Side-chain swaps in a nanobody against a rhodanese-like protein

The target is a rhodanese-like domain-containing protein from Myxococcota: MRDLVHTYFHLPERLDRKTVRELKRRVRAGEVVLVDLRPAEEHAAGHPSGAIHAPADALDAHLDAIPADREVVAFCRGRFCVVAEEGTRRLREAGLSATNLGASPAHLMRFGYPAEAALRPARVTEASD

The starting binder is a nanobody (VHH): QVQLQESGGGLVQAGGSLRLSCAASGRVSGAYRIGWYRQAPGKERELVATIRGITAIKYADSVRGRFTIARDNAKNTVYLQMNSLNPEDTAVYYCNAKRPVYRDGGRESYWGQGTQVTVSS

The site centres on two stretches of the target, D60 to R70 and R90 to L96, each running from a helix into a loop. In the starting design, binder R33 (CDR1), R52 and K58 (both CDR2) form salt bridges with target D64. Binder A31 (CDR1) rests on target G95, and the backbone of binder R103 (CDR3) hydrogen-bonds to target D69.

Numbering is sequential along each chain and follows no antibody scheme. All structures and binding effects here are computed, not measured. Each mutant is built on and compared with the running best, initially the starting design.

1. Binder R52 and K58 both pair with target D64, and R52 also hydrogen-bonds to the backbone of target L63 and A94. Does the R52K, K58N mutant enhance binding? No, it greatly reduces predicted binding, and no reliable pose emerges. Lysine offers less reach and hydrogen bonding than arginine, while asparagine has no charge, so either swap could be responsible.

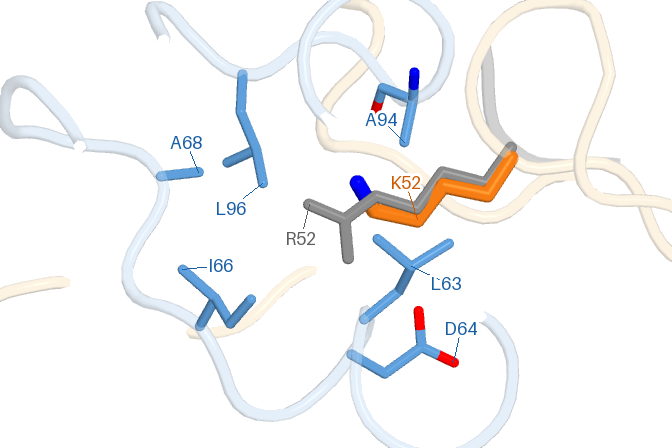
R52K is overlaid on the earlier pose near target L63, D64 and A94, with the old side chain gray, the new one orange and target residues blue. These views use one predicted model apiece and draw its polar contacts as dashes; the text goes by what most predictions agree on, which may be fewer bonds.

2. Binder R52 also lies against target L63, while V101 in CDR3 grazes target P67, A68 and D69. Is R52L with V101L deleterious to binding? Yes, it is predicted to be deleterious. The binder's placement becomes uncertain. Leucine cannot supply arginine's salt bridge or hydrogen bonds, a plausible cost, though V101L may contribute.

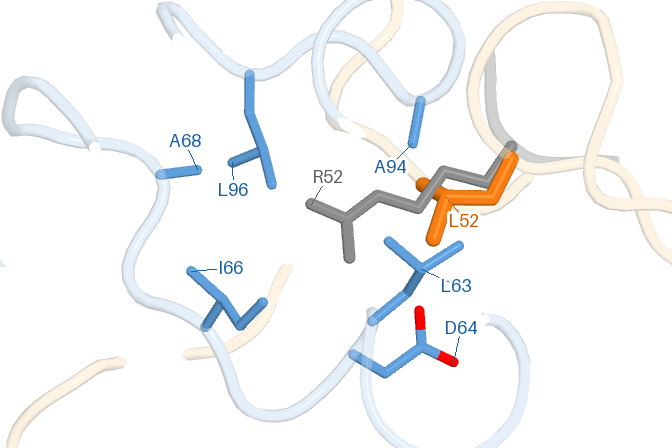
R52L is overlaid on the earlier pose near target L63, D64 and A94.

3. Binder R103 bonds to target D69 through its backbone, and its charge sits near the similarly positive target R70. Does binding get worse or better with R103K? Much worse, the prediction says, with no dependable pose. Lysine retains both the backbone and the charge, so the contacts do not explain the loss.

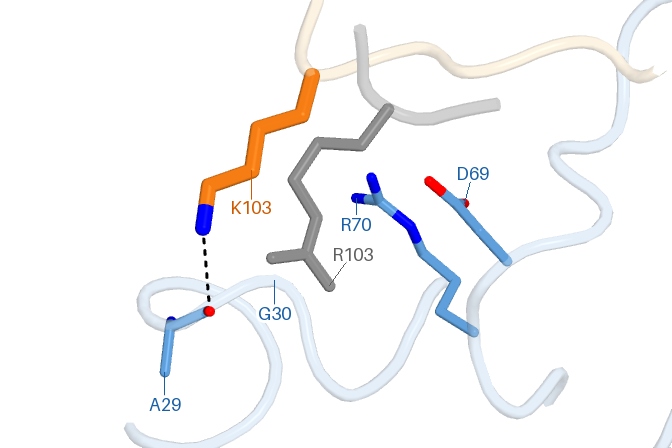
R103K is shown beside target D69 and R70.

4. Binder R33 forms a salt bridge with target D64, and I54 in CDR2 brushes target E93. What do R33Y and I54G do to the interaction? They loosen the modelled interaction sharply, leaving the new contacts unknown. Tyrosine removes a charge partner for D64 and glycine may make CDR2 floppier, but their effects cannot be separated.

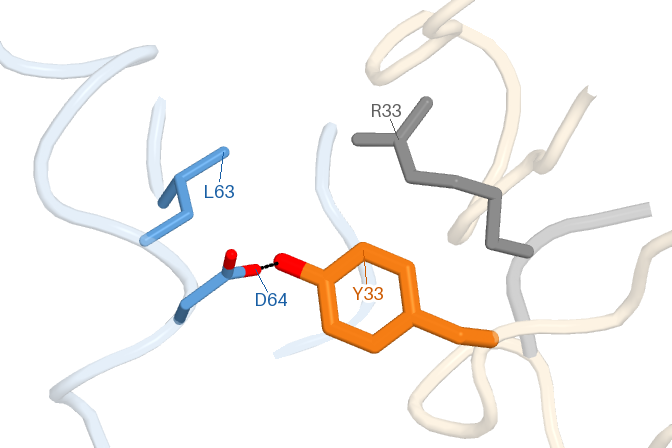
R33Y is shown beside target L63 and D64.

5. Binder G30 in CDR1 lightly touches target A94 and G95, as G53 in CDR2 does target E93 and A94. Does the G30A, G53R mutant enhance binding? No, computed binding falls steeply, and no convincing pose is found. Arginine may be too bulky so near the end of the target helix, although G53R is not tested alone.

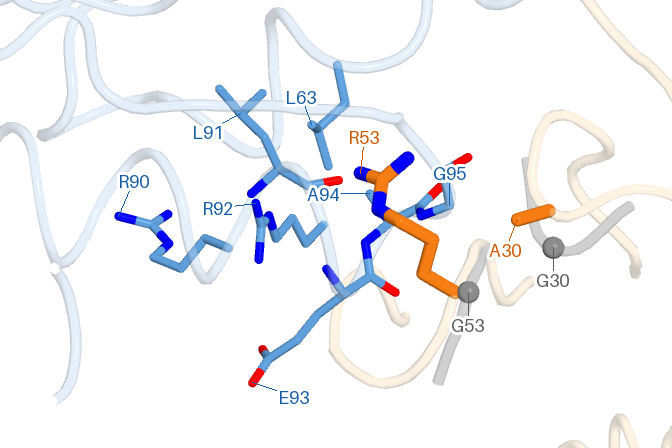
G53R and G30A are overlaid on the earlier pose near target E93, A94 and G95.

6. Binder G30 only skims target A94 and G95, and P100 in CDR3 hardly reaches target A68. Is G30I with P100R deleterious to binding? No, it is predicted to be advantageous, and both swaps enter the running best. I30 settles against target A94 and G95. R100 lies along target A65, I66 and P67, hydrogen-bonds to the A65 backbone, and pairs its own backbone with that of A68. Both swaps turn glancing contacts into close ones, so both may help.

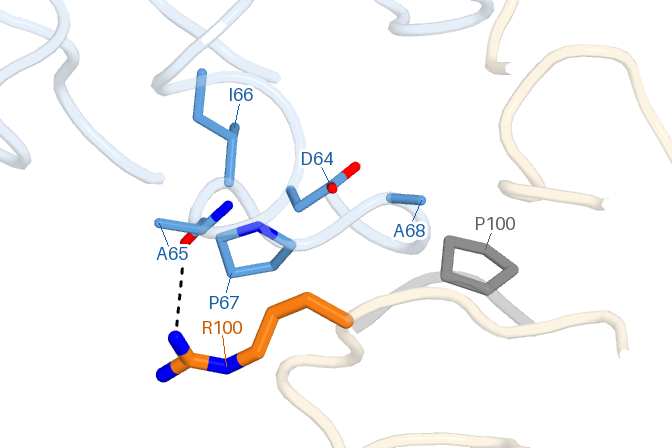
P100R is shown along target A65, I66, P67 and A68.

7. Binder R52 links target D64 with the backbone of L63 and A94, and binder V101 now rests on target D69. Does binding get worse or better with R52K and V101W? Far worse, by prediction, and the pose is unresolved. Lysine may fail to span arginine's partners, or tryptophan may crowd the target loop.

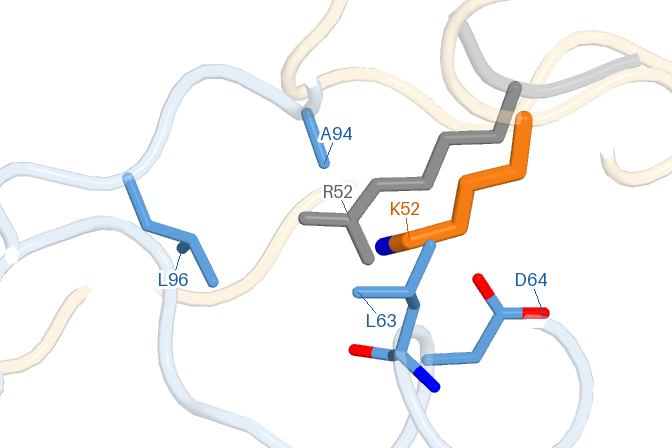
R52K is overlaid on the earlier pose near target L63, D64, A94 and L96.

8. Binder R103 still has its backbone bond to target D69 and sits near target R70. What does R103P do to the interaction? It loosens the predicted interaction, and P103 makes no lasting contact with the target. Proline lacks a backbone NH and restricts the loop, but lysine also fares badly here, so something about arginine beyond these contacts may matter.

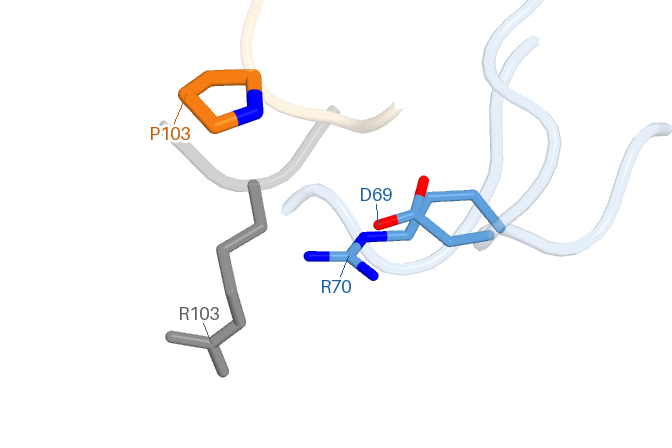
R103P is shown beside target D69 and R70.

9. Binder R100 follows the target from A65 to A68, with its neighbour V101 against target D69. Does the R100N, V101P mutant enhance binding? No, expected binding drops greatly, without a trustworthy pose. Asparagine may be too short to lie along this stretch, and proline may bend CDR3 away from its backbone pairing.

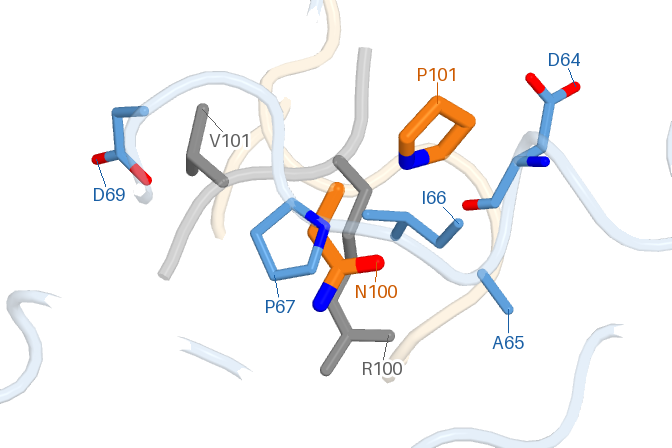
R100N and V101P are shown with target A65, I66, P67 and D69.

10. Binder R33 presses against target D64 and pairs with its charge, while T55 in CDR2 just reaches target D60. Is R33N with T55K deleterious to binding? Yes, strongly so in the prediction, which cannot place the binder with confidence. As with R33Y, losing the salt bridge is a likely cause, though again a second swap clouds the reading.

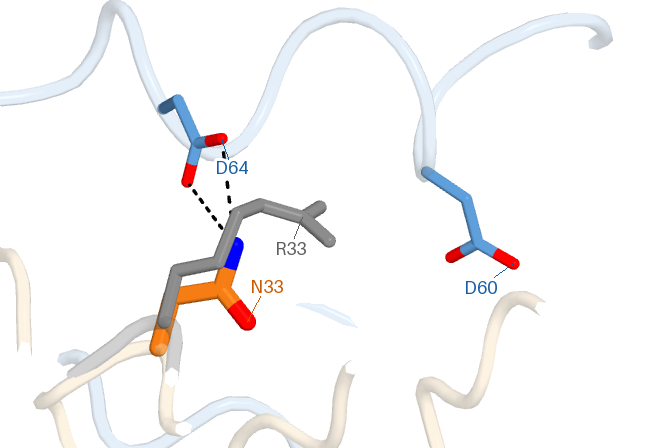
R33N is shown beside target D60 and D64.

11. Binder A31 sits against target G95, and binder V101 against target D69. Does binding get worse or better with A31I and V101Y? Much worse, as modelled, with no clear pose. Both swaps add bulk where the chains already meet, so crowding at either spot is plausible.

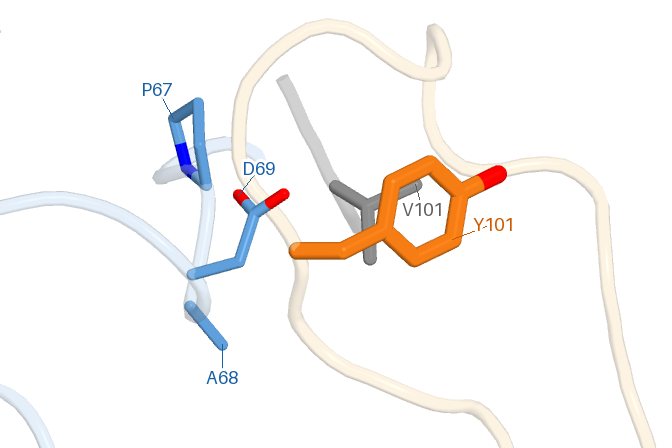
V101Y is overlaid on the earlier pose near target P67, A68 and D69.

12. Binder A31 meets target G95, while binder R52 engages target L63, D64 and A94. What do A31T and R52K do to the interaction? They greatly loosen the computed interaction, and the new contacts cannot be read. Every mutant carrying R52K does badly, which suggests a need for arginine's branched, hydrogen-bonding tip, although none isolates the swap.

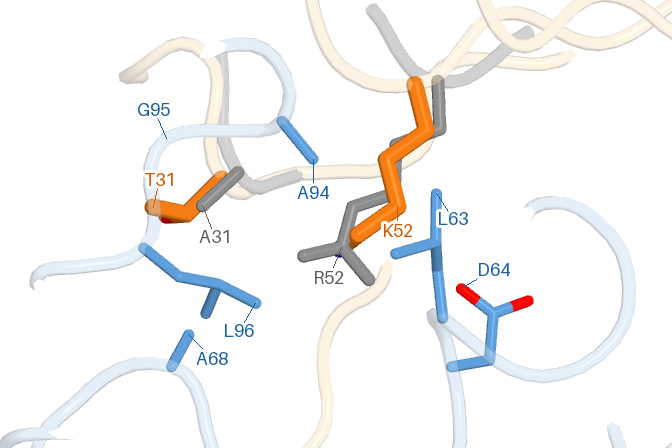
R52K and A31T are shown with target L63, D64, A94 and G95.

13. Binder Y32 in CDR1 has no stable target contact, and A56 in CDR2 rests on target D60. Does the Y32W, A56F mutant enhance binding? Yes, it enhances predicted binding and becomes the running best. F56 reaches across target D60, L63, R90, E93 and A94, apparently filling space between the helices. W32 makes no consistent contact, and binder R103 loses its backbone bond to target D69. The phenyl ring is the likelier source of the gain, but W32 could help indirectly.

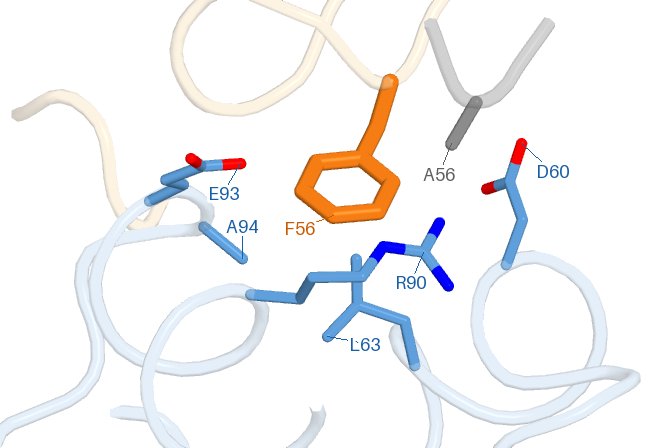
A56F is shown among target D60, L63, R90, E93 and A94.

14. Binder A31 lies against target G95, and binder T55 now grazes target E93. Is A31G with T55V deleterious to binding? Yes, it is predicted to be highly deleterious. G31 only brushes target A68, A94 and G95, while V55 keeps the faint contact with E93. Losing alanine's snug methyl group may be the cost, though T55V cannot be cleared.

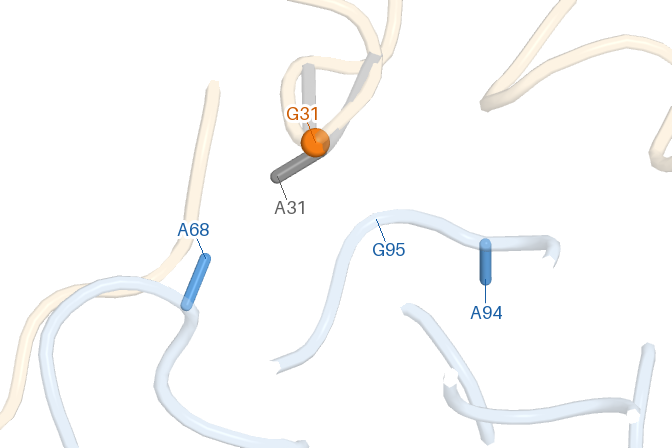
A31G is shown beside target A68, A94 and G95.

15. Binder K98 in CDR3 makes no persistent contact with the target. Does binding get worse or better with K98W? Better, according to the prediction, and the swap joins the running best. W98 packs against target D64, while binder R100 gains a hydrogen bond to the D64 backbone and stops packing on target A65. The broad ring probably adds contact surface and may shelter the nearby salt bridges from water.

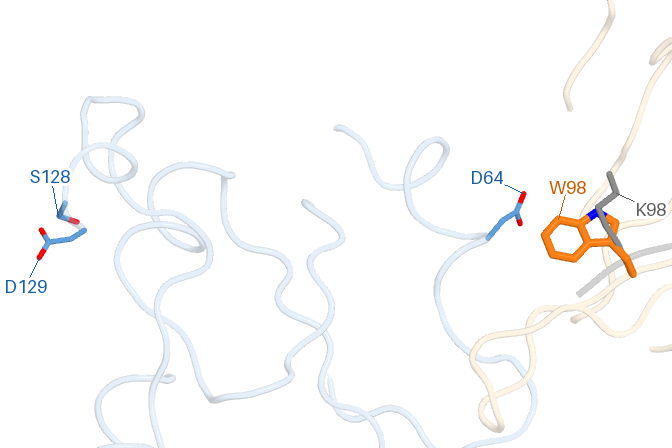
K98W is shown with target D64, S128 and D129.

16. Binder R100 now bonds to the backbone of target D64 and A68 and lies on I66 and P67. What does R100K do to the interaction? Nothing notable: the predicted interaction holds, and the running best keeps R100. K100 gives up the D64 bond but lies along target A65, I66 and P67 and keeps the backbone pairing with A68. A long, positive side chain of either kind seems to suffice.

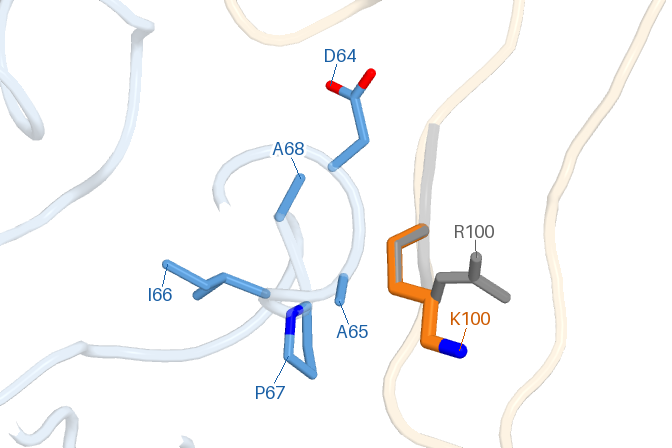
R100K is shown along target D64, A65, I66, P67 and A68.

17. Binder G53 skims target E93. Binder Y102 in CDR3 nestles among target G30, V33, P67 and R70, and its backbone bonds to target D69. Does the G53D, Y102S mutant enhance binding? No, it sharply reduces modelled binding, and no reliable pose remains. Serine cannot fill the ring's space, and aspartate may crowd the target or repel E93, so either could explain the loss.

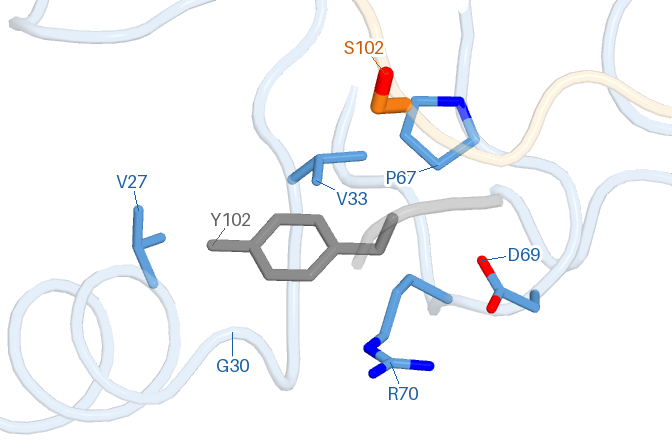
Y102S is overlaid on the earlier pose near target G30, V33, P67, D69 and R70.

The overall best design carries G30I, Y32W, A56F, K98W and P100R, has a confidently modelled interface, and is predicted to bind far better than the start: QVQLQESGGGLVQAGGSLRLSCAASGRVSIAWRIGWYRQAPGKERELVATIRGITFIKYADSVRGRFTIARDNAKNTVYLQMNSLNPEDTAVYYCNAWRRVYRDGGRESYWGQGTQVTVSS

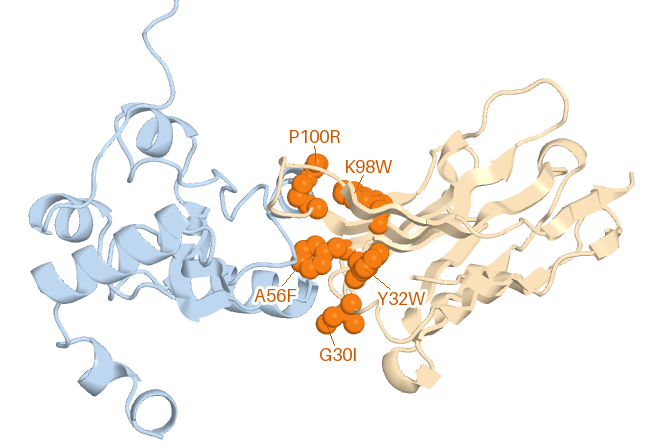
The final complex is shown with the target pale blue, the binder pale orange and the side chains changed from the start as orange spheres.

The predictions favor a binder that surrounds target D64 with positive charge, from R33, R52 and K58, and sets the ring of W98 against it. Arginine seems especially suited to binder position 52, where it also reaches the backbone of target A94. They favor an aromatic F56 between the target helices and nonpolar I30 and A31 against target G95. Along the target stretch from I66 to R70, they favor arginine or lysine at binder position 100, backbone pairing with target A68, a compact V101 and the ring of Y102.

The predictions argue against removing the charges around target D64, putting large or charged residues in place of binder G53, making A31 larger or smaller, or giving position 101 extra bulk or a proline. They also favor keeping binder R103, for reasons its contacts leave unclear. Only positions 98, 100 and 103 are tested by single swaps, so the preferences elsewhere are inferences from paired swaps and modelled contacts.